The target is a 4Fe-4S ferredoxin-type domain-containing protein from Spirochaetota.

Target sequence: MEAVKKKCSESLDQICTGCSYCDHCPMGIPVPKLMDAANYLKLYRNPEKVLDRLRFHWGFGRSAENIITRCNSCGKCENLCTQKLPIRRRLIELAPFMEQLIKK

Starting binder: SFRLERLREMAENLPGDEGQIAKNFVLEYIENGKERAREMARYIIRELGDDMSPKMREFVKLAQELVAEN

A model of the two together, with the target as the first chain:
Amino acid sequence: MEAVKKKCSESLDQICTGCSYCDHCPMGIPVPKLMDAANYLKLYRNPEKVLDRLRFHWGFGRSAENIITRCNSCGKCENLCTQKLPIRRRLIELAPFMEQLIKK
Amino acid sequence: SFRLERLREMAENLPGDEGQIAKNFVLEYIENGKERAREMARYIIRELGDDMSPKMREFVKLAQELVAEN
Repeated sequence: MEAVKKKCSESLDQICTGCSYCDHCPMGIPVPKLMDAANYLKLYRNPEKVLDRLRFHWGFGRSAENIITRCNSCGKCENLCTQKLPIRRRLIELAPFMEQLIKK
Repeated sequence: SFRLERLREMAENLPGDEGQIAKNFVLEYIENGKERAREMARYIIRELGDDMSPKMREFVKLAQELVAEN
């Protein structure tokens, strides 16, 4: 059962539907907003669209802190995700984009 | 500027994603100036297009006037 479950989860690379159940990060990371931006990476593979979504839509990058680095890998967001998406992996993929935005 | 304060008030009265974007426009103007805000106005038009609410269309029209060269 466990091995079959992992295979099925690993084969599903779905777009986040925006339910926001993951909005309970104890480190203060706004996970739903970042999952929304990650959709643009999955859909377009276009760095400009990801950067525009992070900056213009959500307002990220206005401080010097890369907020994704707060992640302590506790997994709460993934436990709450009804789609069982690999949230921590997606945050890792977004971190370089966030790094490009920080510092005005 | 009186236009910027008007836009700030309008942004507070826009709900959801439109409100978030409108607030971000005001911040972009304050922090990074007219040219950067003009880039953002183009982004808003490109991304929201004809799906903008009437209130957001009014916001964008005033925003474009604020960042215009003339």

All structures here are computed, and each effect on binding is a model's judgment of the interface, not a measurement.

## Candidate 1: E28→Q and R46→L

What happens when the starting binder, our first reference, takes E28→Q in helix 2 and R46→L in helix 3?

Prediction: The effect is strongly negative. In the reference, E28 forms salt bridges with the target's R55 and R62 and rests against its F56, while R46 pairs with the target's D52. The model cannot place the mutant with confidence. Losing those charge pairs is a likely cause, though the two mutations cannot be judged separately.

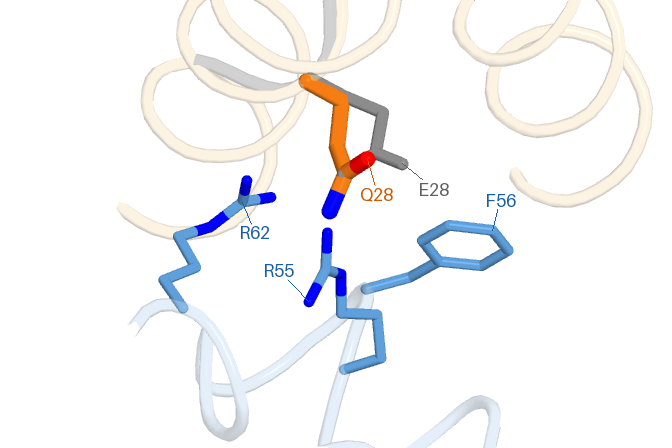
E28→Q laid onto the reference pose, with the old side chain in gray, the new one in orange and target residues R55, F56 and R62 in blue. Each close-up shows one of several predicted models, with close polar atoms joined by dashes; a bond that most other predictions lack is treated as absent in the text.

## Candidate 2: Q20→K and I21→T

How do the neighboring helix 2 mutations Q20→K and I21→T fare?

Prediction: They have a large negative effect, leaving no reliable pose. The binder's Q20 only grazes target residues K33, H57 and W58, while I21 packs against H57. Lysine could be repelled by K33, and the smaller, polar threonine offers H57 less hydrophobic surface. Either might be responsible.

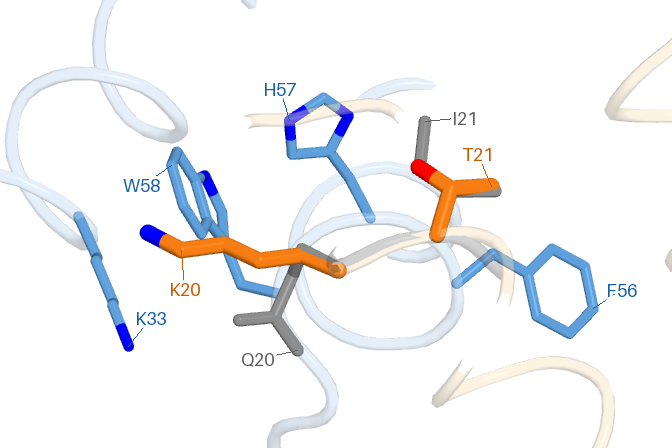
Q20→K and I21→T overlaid on the reference pose, with target residues K33, F56, H57 and W58.

## Candidate 3: E31→N and Y43→K

What does E31→N in helix 2 do together with Y43→K in helix 3?

Prediction: The result is sharply negative, and the binder's placement becomes uncertain. Asparagine lacks the charge that lets E31 form a salt bridge with the target's R62. Lysine removes the ring that Y43 lays against the target's D52 and F56, and adds positive charge to a region already rich in it. Both could contribute.

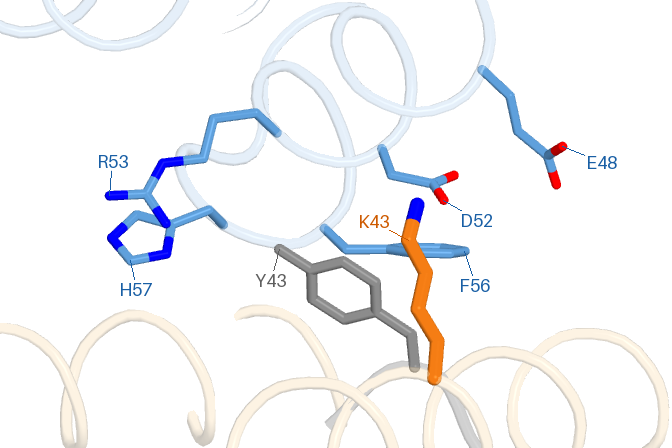
Y43→K overlaid on the reference pose, near target residues E48, D52, R53, F56 and H57.

## Candidate 4: R36→M and E47→M

What if helix 3 receives two methionines, R36→M and E47→M?

Prediction: This pair is strongly negative. The binder's R36 touches the target's F56 but sits close to the like charge of its R55, while E47 forms a salt bridge with its K49. Methionines remove a repulsion and an attraction at once. With no dependable pose to inspect, the reason for so large a drop is unclear.

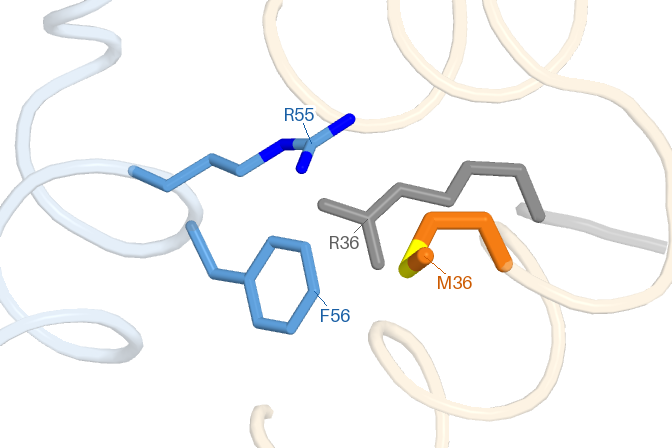
R36→M beside the target's R55 and F56.

## Candidate 5: N24→Q

What comes of lengthening one helix 2 side chain with N24→Q?

Prediction: A large negative effect follows, with no convincing docked arrangement. The binder's N24 hydrogen bonds to the backbone of the target's F56 and H57, and its own backbone bonds to the target's R62. Glutamine carries the same amide one carbon farther out. Backbone partners have little freedom to move, so the extra reach probably spoils the geometry.

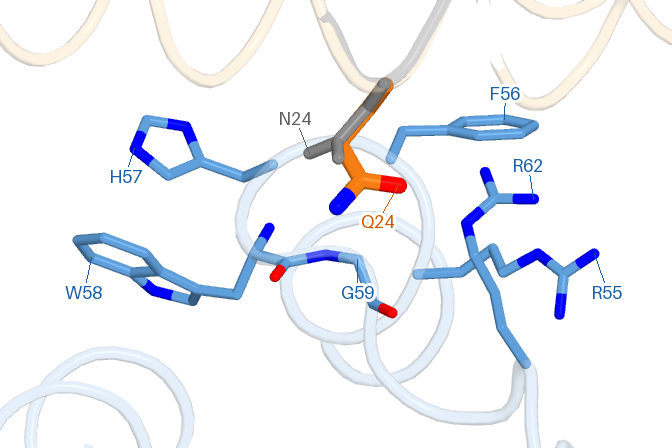
N24→Q overlaid on the reference pose, with target residues R55 through G59 and R62.

## Candidate 6: Q20→V and L27→D

How does helix 2 respond to Q20→V combined with L27→D?

Prediction: The effect is negative, and the pose is doubtful. In the reference, Q20 lightly brushes the target's K33, H57 and W58, and L27 lies against its R62. Aspartate might pair with that arginine, but it gives up leucine's nonpolar surface. Both valine and aspartate also favor helices less than the residues they replace, so several explanations remain open.

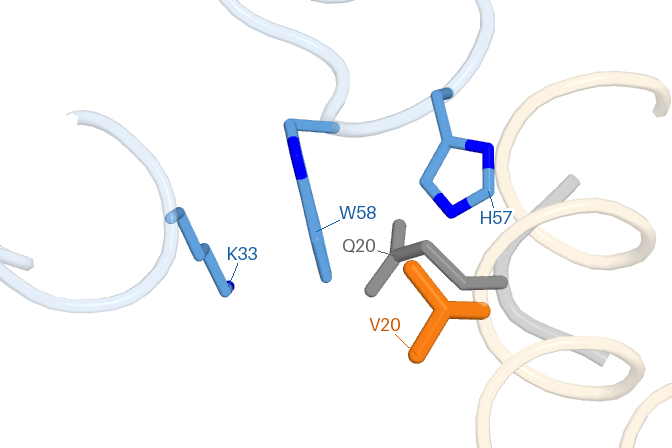
Q20→V near the target's K33, H57 and W58.

## Candidate 7: M40→I

What does exchanging one hydrophobic residue for another, M40→I in helix 3, do?

Prediction: It comes out negative, with the binder no longer confidently positioned. The binder's M40 packs against the target's F56. Methionine is flexible, whereas isoleucine branches right next to the backbone, and that rigid bulk may fit poorly beside the ring.

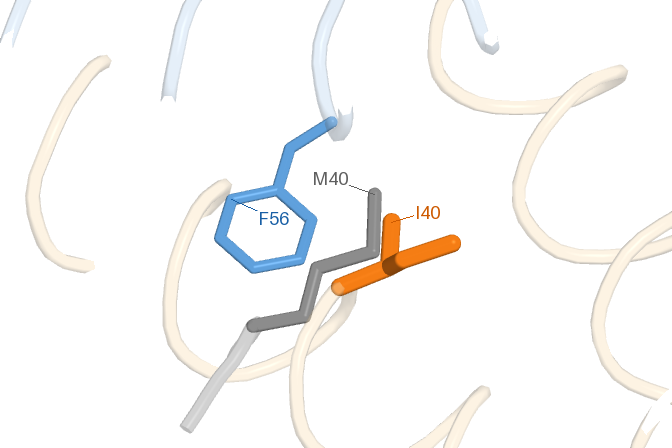
M40→I next to the target's F56.

## Candidate 8: E31→M

What is the effect of E31→M alone in helix 2?

Prediction: It is strongly negative, and the model finds no pose it trusts. Methionine has roughly glutamate's reach but cannot form its salt bridge with the target's R62. Since nothing else is mutated, this points to the charge at binder position 31 as important.

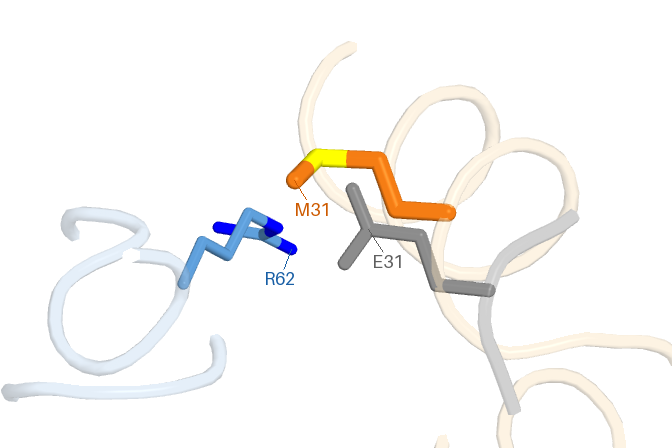
E31→M beside the target's R62.

## Candidate 9: E31→Y

And what about an aromatic residue at the same position, E31→Y?

Prediction: Here too the effect is large and negative, with an unresolved pose. Tyrosine can stack against arginine or hydrogen bond to it, but neither appears to replace the salt bridge to the target's R62. All three substitutes tried at position 31 are neutral, consistent with a need for an acid.

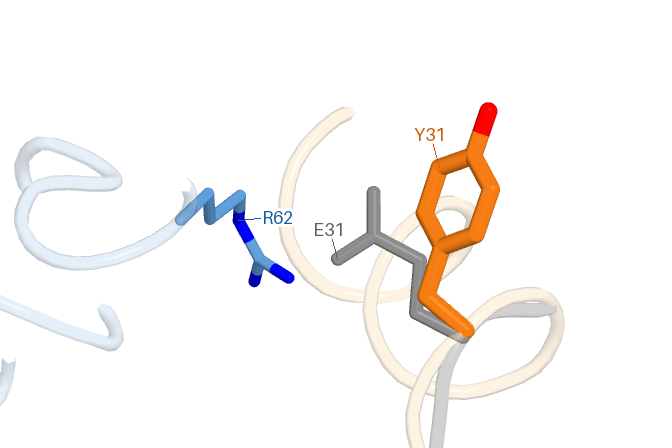
E31→Y overlaid on the reference pose, with the target's R62.

## Candidate 10: M40→A

What happens when helix 3 has a side chain trimmed by M40→A?

Prediction: The effect is positive, and this candidate becomes the reference. Alanine still touches the target's F56, and contacts shift around it. The binder's E39 now meets F56 as well, its Y43 hydrogen bonds to the target's H57, and its E28 adds packing against the target's R62. The salt bridge from binder E47 to target K49 is lost.

A small residue may let the helix settle more snugly around F56, which would also fit the poorer showing of isoleucine.

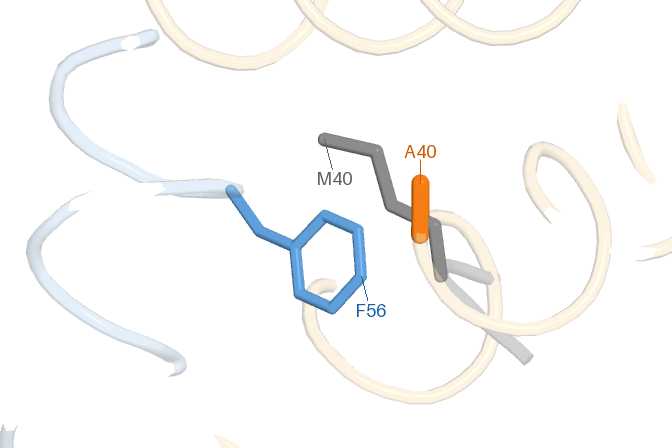
M40→A next to the target's F56.

## Candidate 11: R36→E

With A40 in place, what does the charge reversal R36→E in helix 3 bring?

Prediction: It has a positive effect and is carried forward. The binder's R36 lay against the target's R55 and F56, putting two positive charges close together. Glutamate gives up that packing but forms a salt bridge with R55. Turning repulsion into attraction probably explains the gain, and it is something the methionine in candidate 4 could not do.

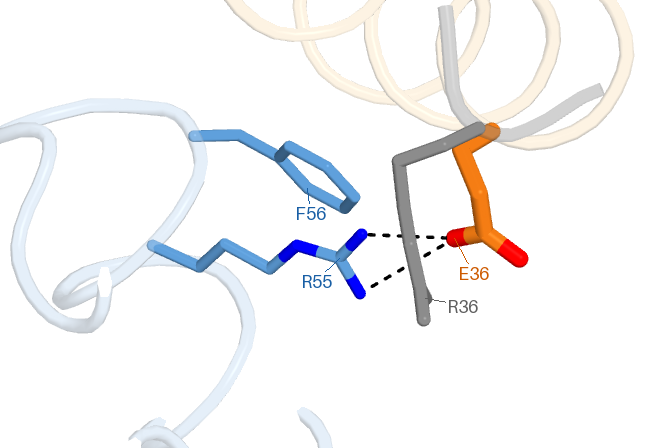
R36→E beside the target's R55 and F56.

## Candidate 12: D17→P and E47→A

How do D17→P in helix 2 and E47→A in helix 3 compare with this reference?

Prediction: Together they are negative. The binder's D17 only skims the target's H57 and W58, and its E47 is just within reach of the target's Y40 and R53. Neither replacement keeps a stable contact. Such faint interactions hardly explain the drop, although proline could also disturb the helix.

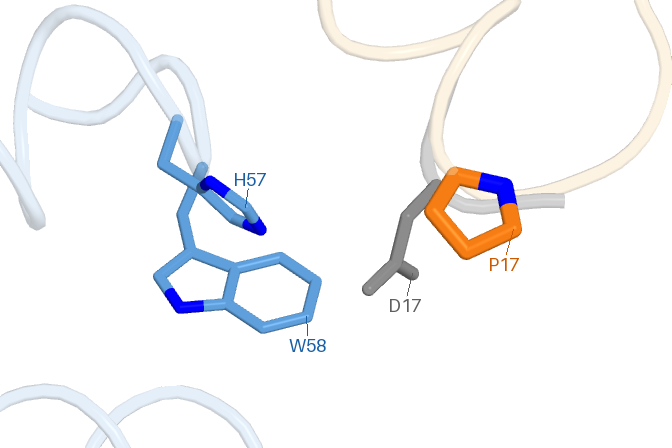
D17→P near the target's H57 and W58.

## Candidate 13: D17→E and E39→R

What results from pairing D17→E in helix 2 with E39→R in helix 3?

Prediction: The net effect is positive, so both mutations join the reference. Where aspartate hardly reached the target, the longer E17 hydrogen bonds to its H57 and packs against H57 and W58. The binder's R39 keeps the contact that E39 made with the target's F56, but brings a like charge near its R55. The contacts make E17 the more plausible source of the gain, though neither mutation is tested alone.

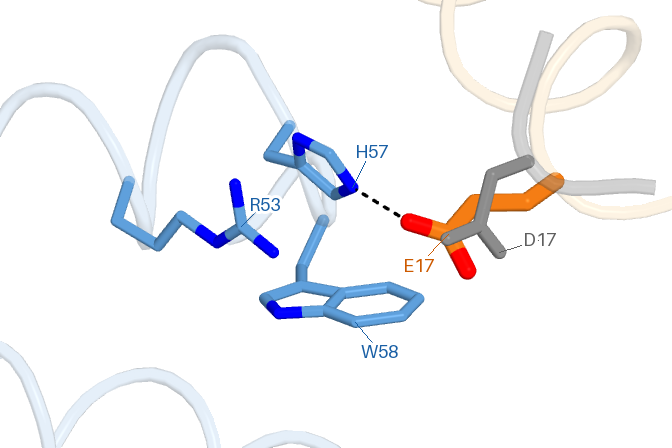
D17→E with the target's R53, H57 and W58.

## Candidate 14: Q20→H and R39→K

What do Q20→H in helix 2 and R39→K in helix 3 do to the updated reference?

Prediction: The outcome is negative. By now the binder's Q20 packs against the target's W58 and hydrogen bonds to its backbone. Histidine loses both interactions and merely brushes the target's K33. The binder's K39 still contacts the target's F56 and is no longer close to its R55, so suspicion falls mainly on position 20, without proof.

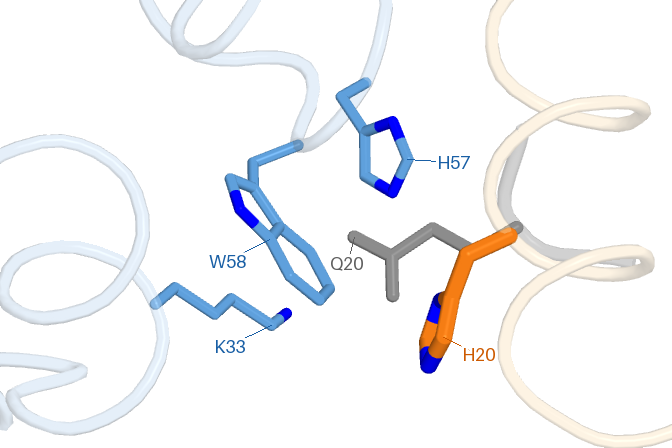
Q20→H near the target's K33, H57 and W58.

## Candidate 15: E17→Y

How does a ring fare in helix 2 with E17→Y?

Prediction: This mutation is negative. Tyrosine keeps contact with the target's W58 but loses glutamate's hydrogen bond and packing with its H57. The binder's N24 picks up a hydrogen bond to the target's F56 backbone, apparently too little to compensate. Engaging H57 seems to matter more here than aromatic bulk.

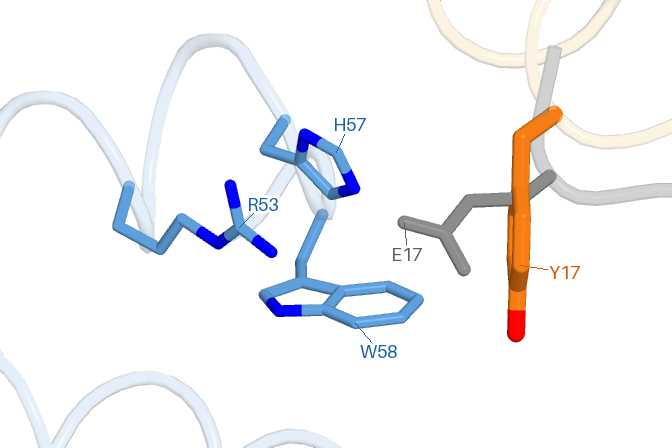
E17→Y with the target's R53, H57 and W58.

## Candidate 16: N24→H

What follows from N24→H in helix 2?

Prediction: The effect is heavily negative, with no trustworthy pose. In the reference, the binder's N24 bonds to the backbone of the target's H57 and, through its own backbone, to the target's R62. Histidine can hydrogen bond too, but like glutamine it is larger and holds its polar atoms elsewhere. The site seems to require asparagine's particular shape.

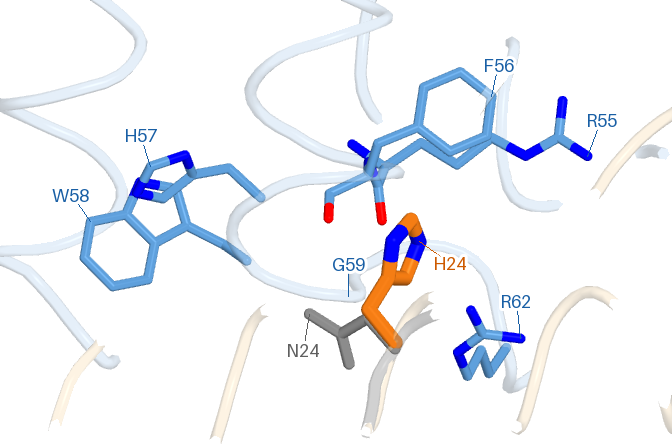
N24→H overlaid on the reference pose, with target residues R55 through G59 and R62.

## Candidate 17: I21→E

What does placing a charge in helix 2 with I21→E do?

Prediction: A strongly negative effect results, and the model is unsure where the binder sits. The binder's I21 provides a hydrophobic surface for the target's H57, and glutamate would put a charge into that contact. Threonine in candidate 2 also made the position more polar, so both results fit a preference for nonpolar packing.

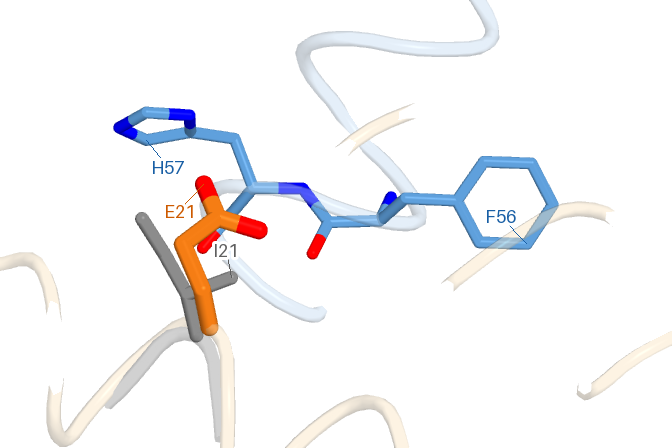
I21→E overlaid on the reference pose, with the target's F56 and H57.

## What this target wants

The best design is candidate 13, which carries D17→E, R36→E, E39→R and M40→A. Its modelled interface is confident, and it is predicted to be far better than the start.

Final binder: SFRLERLREMAENLPGEEGQIAKNFVLEYIENGKEEARRAARYIIRELGDDMSPKMREFVKLAQELVAEN

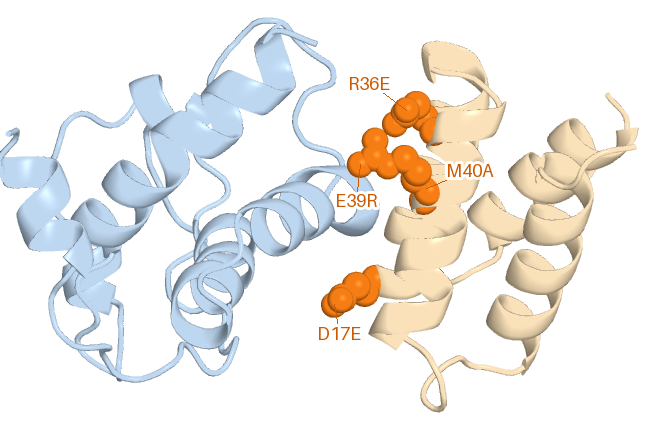
The final complex, with the target in pale blue, the binder in pale orange and side chains that differ from the start as orange spheres.

The predictions favor a binder that surrounds the target's F56, H57 and W58 and meets the nearby R55 and R62 with acids. On the binder, E28 bridges both arginines, E31 pairs with R62 and E36 pairs with R55. The evidence is most direct for E31 and E36, each tested by single mutations. The binder's L27 adds packing against R62.

Around the target's rings, shape counts. The model prefers a small alanine at binder position 40 against F56, a hydrophobic isoleucine at 21 against H57, and asparagine at 24 to bond with the target's backbone. At binder positions 17 and 20, glutamate and glutamine combine packing with hydrogen bonds, to H57 and the W58 backbone respectively.

Along helix 3, the binder's Y43 lies across the target's D52, R53, F56 and H57, hydrogen bonding to R53 and H57. The binder's R46 pairs with the target's D52, and its E47 bonds to the target's Y40. These positions are only mutated in pairs, so their individual worth is less certain. The same goes for R39, which touches F56 but remains near the like charge of R55.

The predictions argue against neutralizing binder position 31, enlarging 24, making 21 polar, or placing isoleucine at 40, arginine at 36 or tyrosine at 17.